The target is a DUF1439 domain-containing protein from Burkholderiales.

Target sequence: MRMWLAMVALGLLLGCSPEYNWRQMDVAGGMVQALFPDRPDVVRRTLKFAGQDVDFTMTAATVNGAVFAVGYAKLPEALVRDKAGRVRMGQTVVASFYQNLGIDVPDQLPAFGRPFDITGRPDGKKTMRLRAVTWVLPHALVEGIVTARADEFPESQANEFLQGLKAGDQ

Starting binder: MSKEDGKFIARYFAASVFLGVLISDEEDRKYAIKKLAELFEEIKDFSDEEKREALEEFLDEFEKRNKQ

Structure prediction before any mutation:
């Protein structure tokens, strides 16, 4: 009882939400600025796309069971010169979000630069919600992603995270 | 949730996105996502380094199968 009251009083004194420790991060060597709700972890992998090696970086933080992520791919010169190719790559990434939630890819994908939501059951049991936005830039592919259980989706924090993303020169 | 649990969940999420990009065949992709979920449960008590290595080896195996 006494220890619990001290922890509550300390939290009230600080005037912030202990679960959300918002910090601005330079992602992808400073090409993307993102405001994460906690310290993120970084995962990198080189993937083959259209015969090219593309370095993908996923920077993600998990708070209260919700994942907040920024994906970044620096495009090789062949894709920098190939707008149709990088559009296809962006479309492949967006399609992967539907597939990861166990949903058939729609005939018409969401437009780049606009947030969109998907709800699905990736394991056939738990309903998950994903909100994302994808930008196809001349030199890079950038995506912001928030995913959580649908009944616990952090609406305001997801909007804050996605609206706070700055890719390149804003 | 501990910081280590958060890191593991973030790595798992990244792996699922990478599989979605990596594997073009729908049935192969569904299979790979299922196997990833099984791996996640199997390694949940591993050290952070072991979890990272297991996820990387998993992705390497599926990359080999789908680049041929």

Every structure and outcome here is computed, not measured in an assay.

## Design 1

When we change the binder's S to H at position 16 and V to L at position 21, binding is predicted to strengthen. Both sit in helix 1. Serine only grazes target N100, whereas histidine rests against it with a backbone hydrogen bond. Leucine keeps valine's contacts with target L47 and F56 and reaches F49 and V93, plausibly filling this hydrophobic patch better. This design becomes our parent sequence.

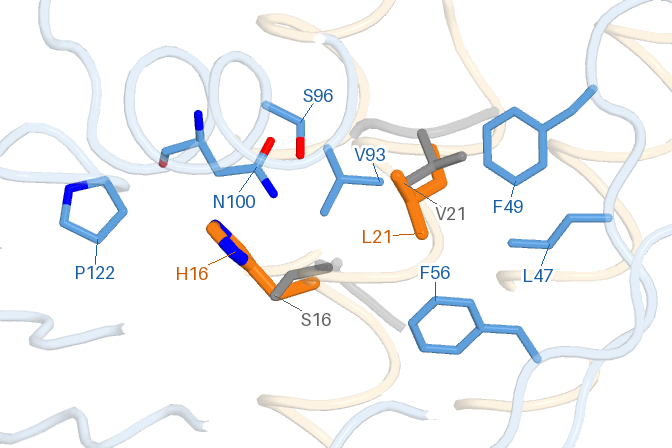
V to L at position 21 and S to H at position 16 near target L47, F49, F56, V93 and N100, with old side chains gray, new ones orange and target residues blue. Only one of the repeated predictions is pictured each time, with dashes for its possible hydrogen bonds; some don't hold up in repeat predictions, and the text doesn't count them.

## Design 2

With G to A at position 6 and K to L at position 7, predicted recognition is far poorer than in the parent sequence. No reliable complex emerges. Binder G6, early in helix 1, makes a backbone hydrogen bond to target T62, where even a methyl group may crowd the fit. Leucine also removes a positive charge near target D41.

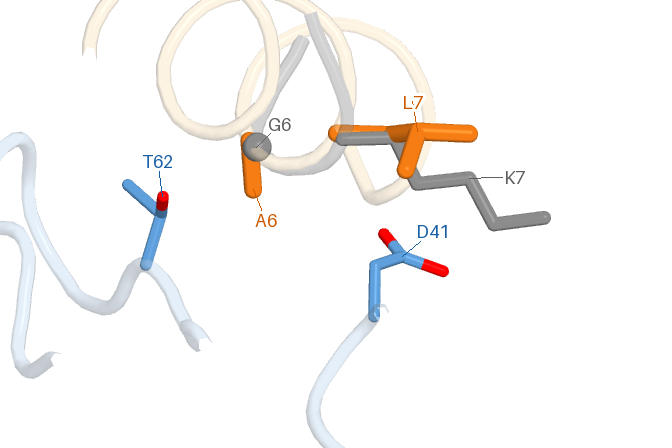
G to A at position 6 and K to L at position 7, overlaid on the parent pose near target D41 and T62.

## Design 3

Changing F to Y at position 18 and L to V at position 21 makes modelled binding much worse. The binder's placement becomes uncertain. Valine merely restores the starting residue, so suspicion falls on tyrosine, whose hydroxyl may suit the ring's site against target V43, R45 and F56 poorly.

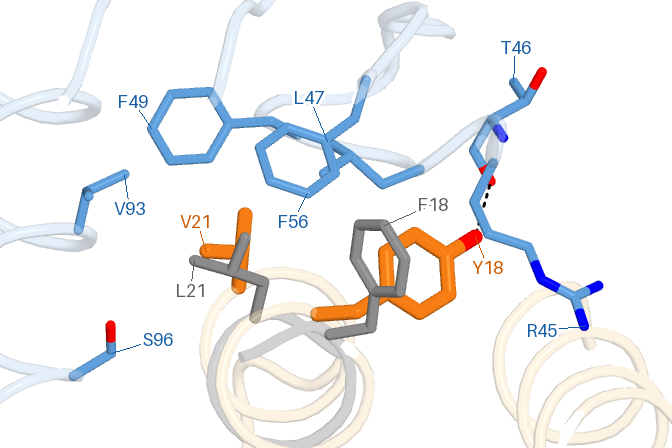
F to Y at position 18 and L to V at position 21, near target R45, L47, F56 and V93.

## Design 4

Next come A to I at position 14 and I to F at position 33, and predicted affinity improves greatly. In helix 1, isoleucine keeps alanine's contacts with target V43 and M58 and adds A60, probably covering these strands more fully. In helix 2, phenylalanine meets target N100 as its predecessor does. Although binder H16 loses its hydrogen bond, both substitutions join the parent sequence.

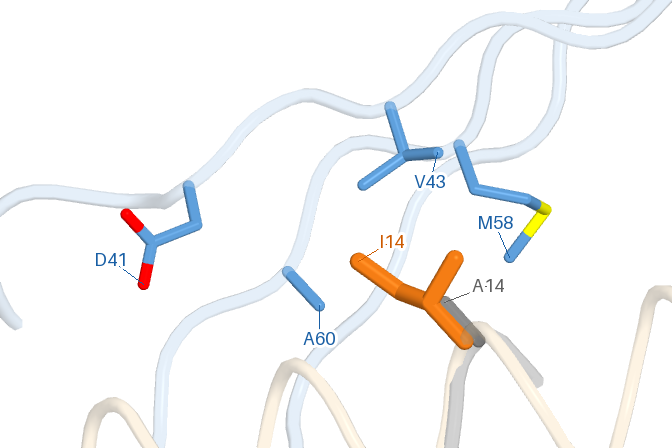
A to I at position 14, beside target V43, M58 and A60.

## Design 5

The expected effect of G to A at position 6 and E to M at position 63 is much weaker binding. There is no dependable pose to inspect. We again replace the glycine beside target T62, and we remove a salt bridge from helix 3 to target R45.

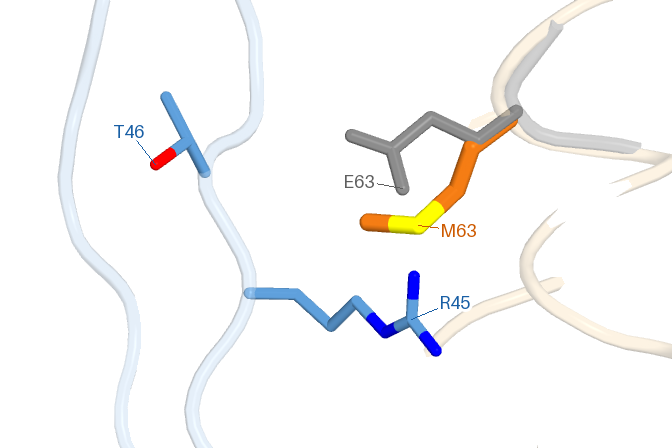
E to M at position 63, overlaid on the parent pose near target R45 and T46.

## Design 6

The verdict on M to L at position 1, R to T at 29, L to D at 59 and E to Y at 63 is far poorer predicted binding. The original residues touch target T62, Q99 and, for the last two, R45. Aspartate may spoil leucine's nonpolar contact with that arginine, but four substitutions and an uncertain pose leave the cause open.

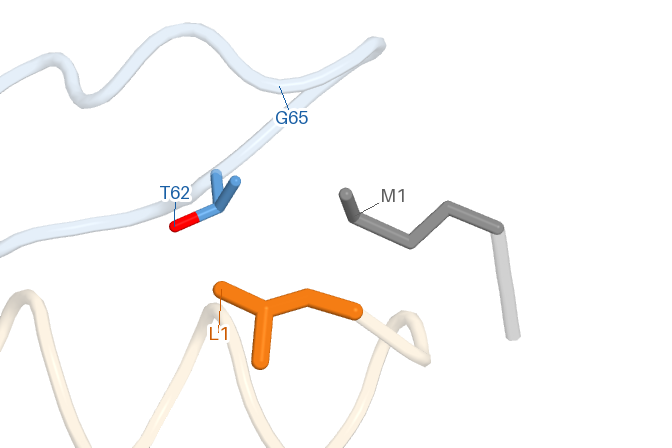
M to L at position 1, overlaid on the parent pose near target T62 and G65.

## Design 7

When we apply I to K at position 9 and V to S at position 17, binding is expected to weaken. In helix 1, lysine keeps target T62, adds V67 and hydrogen-bonds to the G65 backbone. Serine, however, only brushes target M58, where valine rests, and binder M1 leaves target T62. These losses may outweigh the gains.

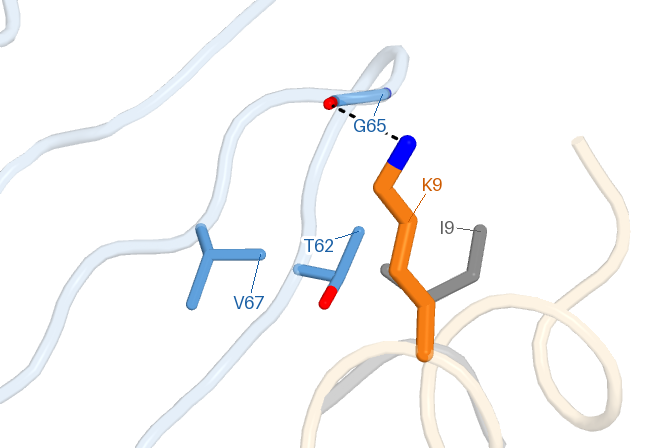
I to K at position 9, beside target T62, G65 and V67.

## Design 8

With G to I at position 6 and I to A at position 14, computed recognition falls far below that of the parent sequence. The binder finds no convincing position. Plausibly, we add bulk where its backbone approaches target T62 while removing useful bulk over V43, M58 and A60.

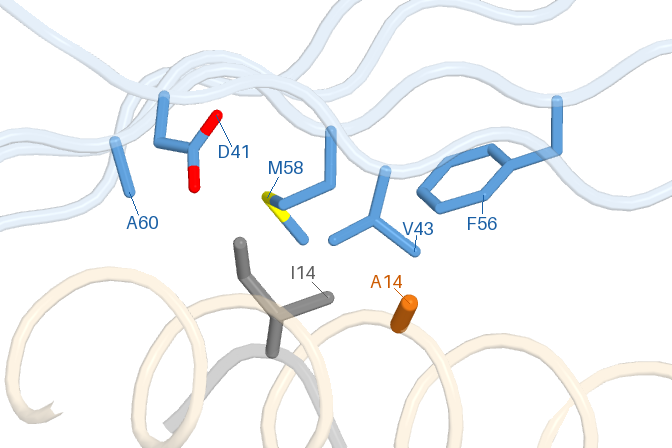
I to A at position 14, beside target V43, M58 and A60.

## Design 9

Changing A to S at position 10 and R to L at position 11 makes predicted binding much worse. In helix 1, alanine nestles against target A60 and A61, with a backbone hydrogen bond to T62; polar serine only skims M58 and A60. Leucine cannot replace arginine's salt bridge to target D41, and the binder shifts.

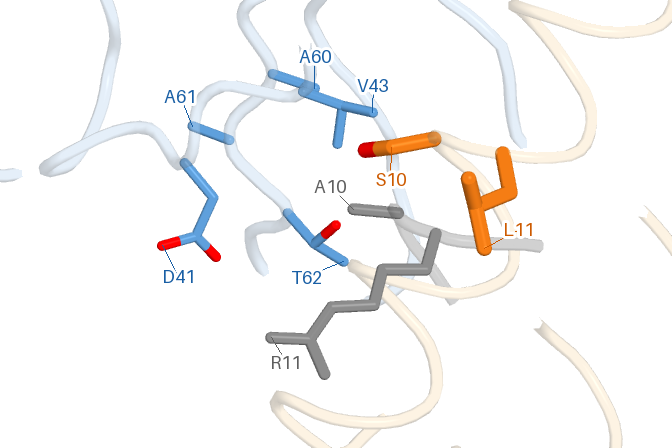
A to S at position 10 and R to L at position 11, near target D41, A60, A61 and T62.

## Design 10

Now take A to V at position 10 and F to L at position 18: predicted affinity drops sharply. Phenylalanine spans target V43, R45, L47, F56 and M58, while leucine retains only R45. Valine still meets target A60, A61 and T62, but binder M1, G6 and I9 all lose T62, suggesting that helix 1 sits less snugly.

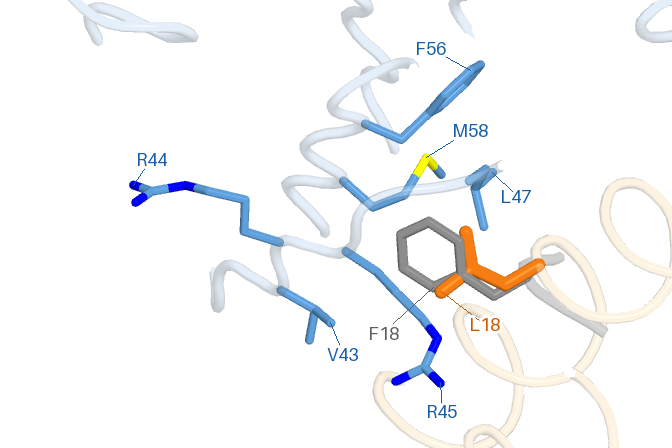
F to L at position 18, among target V43, R45, L47, F56 and M58.

## Design 11

The expected effect of K to E at position 3 and G to A at position 20 is weaker binding. Reversing the charge early in helix 1 removes a salt bridge to target D38. Alanine, like glycine, only grazes the target helix around S96. The binder shifts and loses contacts with target T62; either substitution could be responsible.

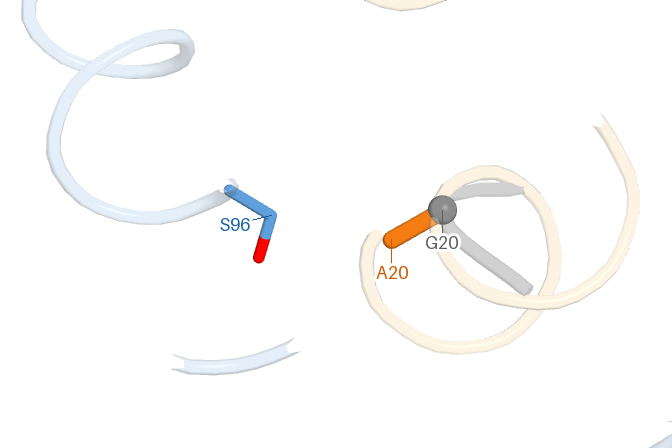
G to A at position 20 near target S96, with the old binder overlaid on the new pose.

## Design 12

The upshot of H to Q at position 16 and V to N at position 17 is essentially unchanged predicted binding. Glutamine touches target N100 more lightly than histidine, while asparagine preserves valine's contact with target M58. These helix 1 positions appear tolerant, and we keep the parent sequence.

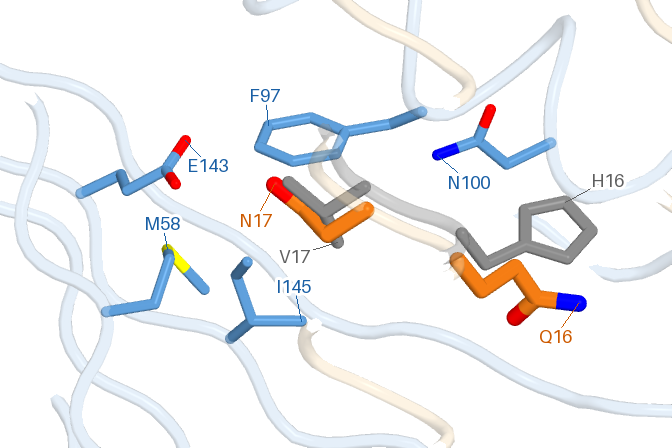
V to N at position 17 and H to Q at position 16, near target M58 and N100.

## Design 13

When we apply E to G at position 56 and L to M at position 59, modelled binding weakens greatly. Both original residues engage target R45, the glutamate through a salt bridge and backbone hydrogen bond. Glycine removes that charge and may loosen helix 3, though no trustworthy pose confirms this.

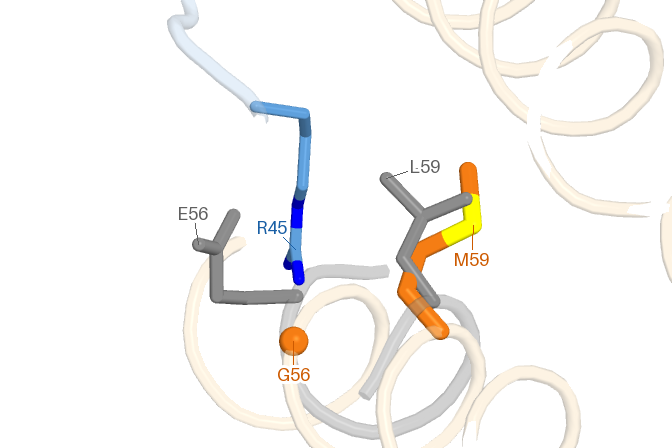
E to G at position 56 and L to M at position 59, overlaid on the parent pose near target R45.

## Design 14

With H to K at position 16, V to A at 17, R to G at 29 and L to I at 59, predicted recognition roughly equals that of the parent sequence, which we retain. Lysine maintains contact with target N100, and isoleucine with R45. Alanine scarcely reaches target M58. Glycine gives up target Q99, but binder F33 picks it up, perhaps compensating.

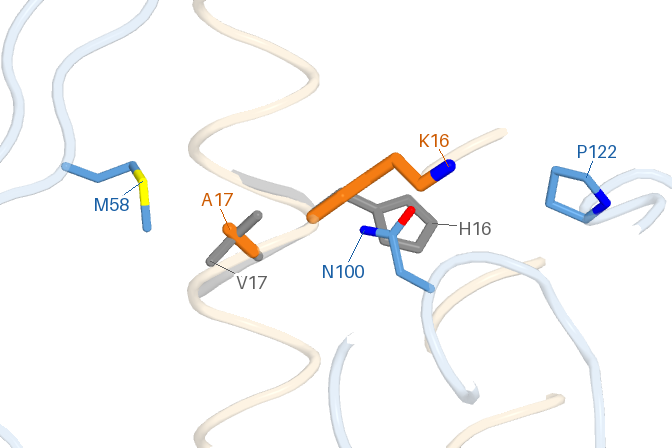
H to K at position 16 and V to A at position 17, near target M58 and N100.

## Design 15

Changing F to V at position 18 and F to N at position 33 makes computed binding far worse. The binder cannot be placed reliably. Losing one ring from the target's strands and another from beside its N100 probably removes too much contact surface.

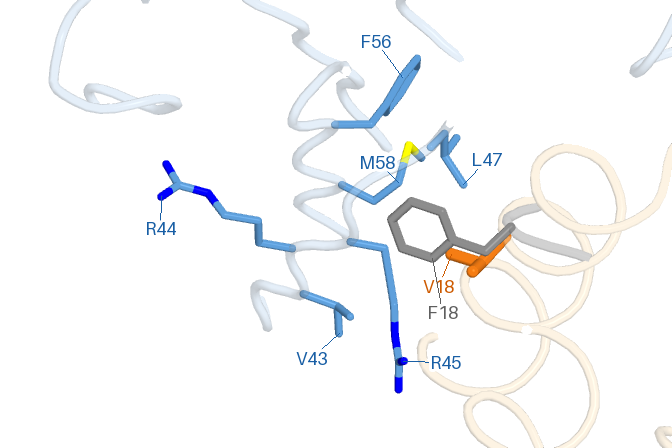
F to V at position 18, overlaid on the parent pose near target V43, R45, L47, F56 and M58.

## Design 16

For F to N at position 18 and E to V at position 63, predicted affinity falls steeply. Small, polar asparagine keeps only target L47 from the ring's broad, largely hydrophobic footprint, and valine forfeits the salt bridge to target R45. The binder moves, and its A10 leaves target A60 and A61.

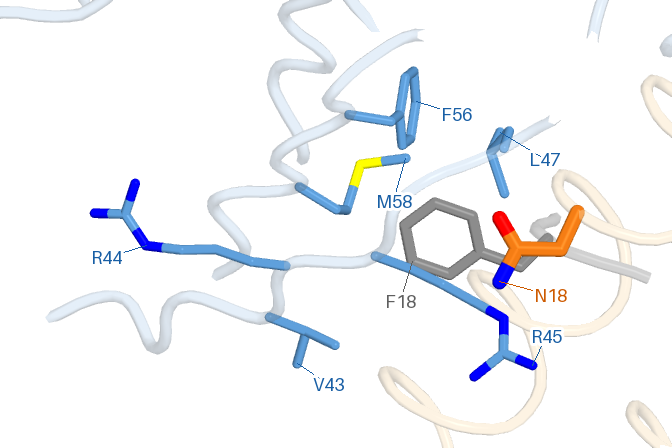
F to N at position 18, among target V43, R45, L47, F56 and M58.

## Design 17

The expected effect of I to K at position 9, S to K at 24, E to M at 63 and K to N at 67 is stronger binding. Binder K9 again adds target V67 and a hydrogen bond to the G65 backbone. Methionine trades a salt bridge for nonpolar contact with target R45 and L47, while binder E56 also releases R45. In a loop, binder K24 now brushes target K48, F49 and T92; position 67 still makes no lasting contact. We cannot credit any one substitution, and all four enter the parent sequence.

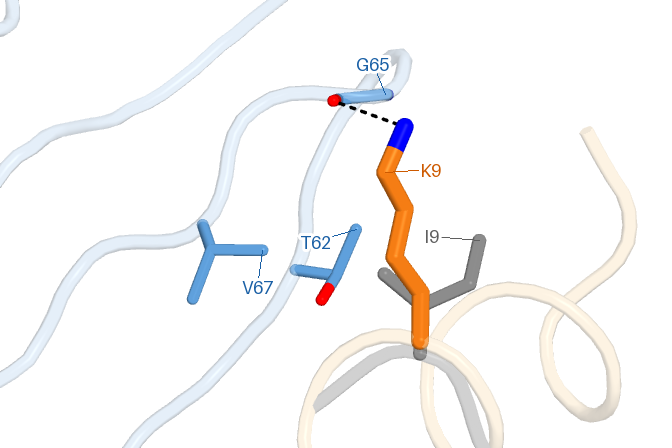
I to K at position 9, beside target T62, G65 and V67.

## Design 18

The verdict on K to F at position 9 and L to D at position 59 is much poorer predicted binding. Phenylalanine lacks lysine's amino group for bonding to target G65, and aspartate replaces the leucine lying against target R45. As in design 6, which shares that aspartate, the pose is unresolved.

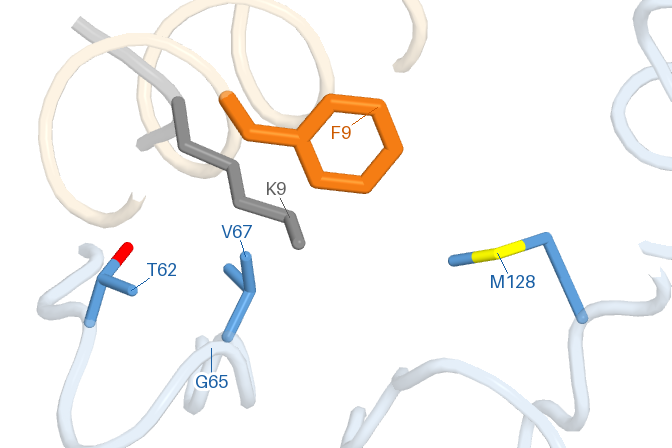
K to F at position 9, overlaid on the parent pose near target T62, G65 and V67.

## Design 19

When we apply L to Y at position 21 and R to P at position 29, binding is predicted to weaken. Tyrosine keeps target L47, F56 and V93, adding S96 and a hydrogen bond to E143. Yet proline nearly loses target Q99 and may distort helix 2, while binder M63 leaves target R45 and L47. Local gains need not improve the whole interface.

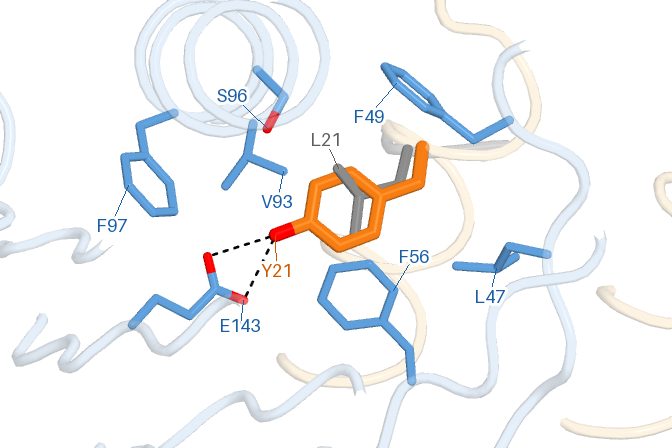
L to Y at position 21, among target L47, F56, V93, S96 and E143.

## What the predictions favor

Design 17 is the best overall, with far better predicted binding than the start, and it carries the substitutions from designs 1 and 4.

Final binder: MSKEDGKFKARYFIAHVFLGLLIKDEEDRKYAFKKLAELFEEIKDFSDEEKREALEEFLDEFMKRNNQ

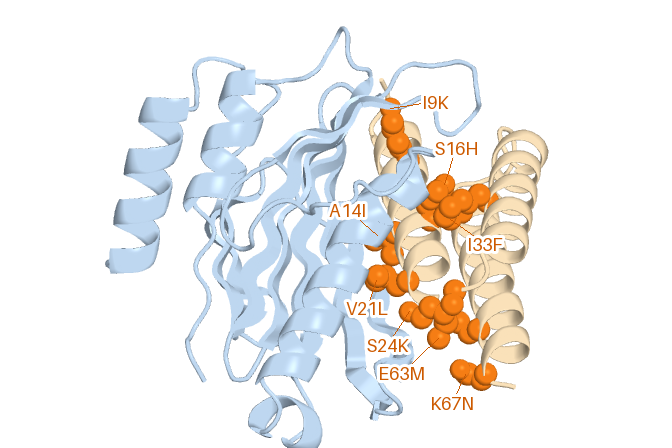
The final complex, with the target pale blue, the binder pale orange and side chains that differ from the start as orange spheres.

The predictions favor a binder whose first helix lays hydrophobic side chains across the target's strands: I14 over V43, M58 and A60, F18 spanning V43, R45, L47, F56 and M58, and L21 against L47, F56 and helical V93. Binder F13, never varied, covers target V67, A69, I145 and T147.

Near target A60 through T62, they favor small residues, the binder's G6 and A10. Around this core, binder K9 reaches the target's G65 backbone, and K7 and R11 pair with target D41. Binder F33 meets target N100, while nonpolar L59 and M63 and acidic D60 surround target R45. Binder positions 16, 17 and 29 accept some variety.

The predictions discourage enlarging binder G6 or A10, replacing F18, putting aspartate at 59, or removing positive charges facing target D38 and D41. Because every design changes several residues together, each of these preferences remains an inference.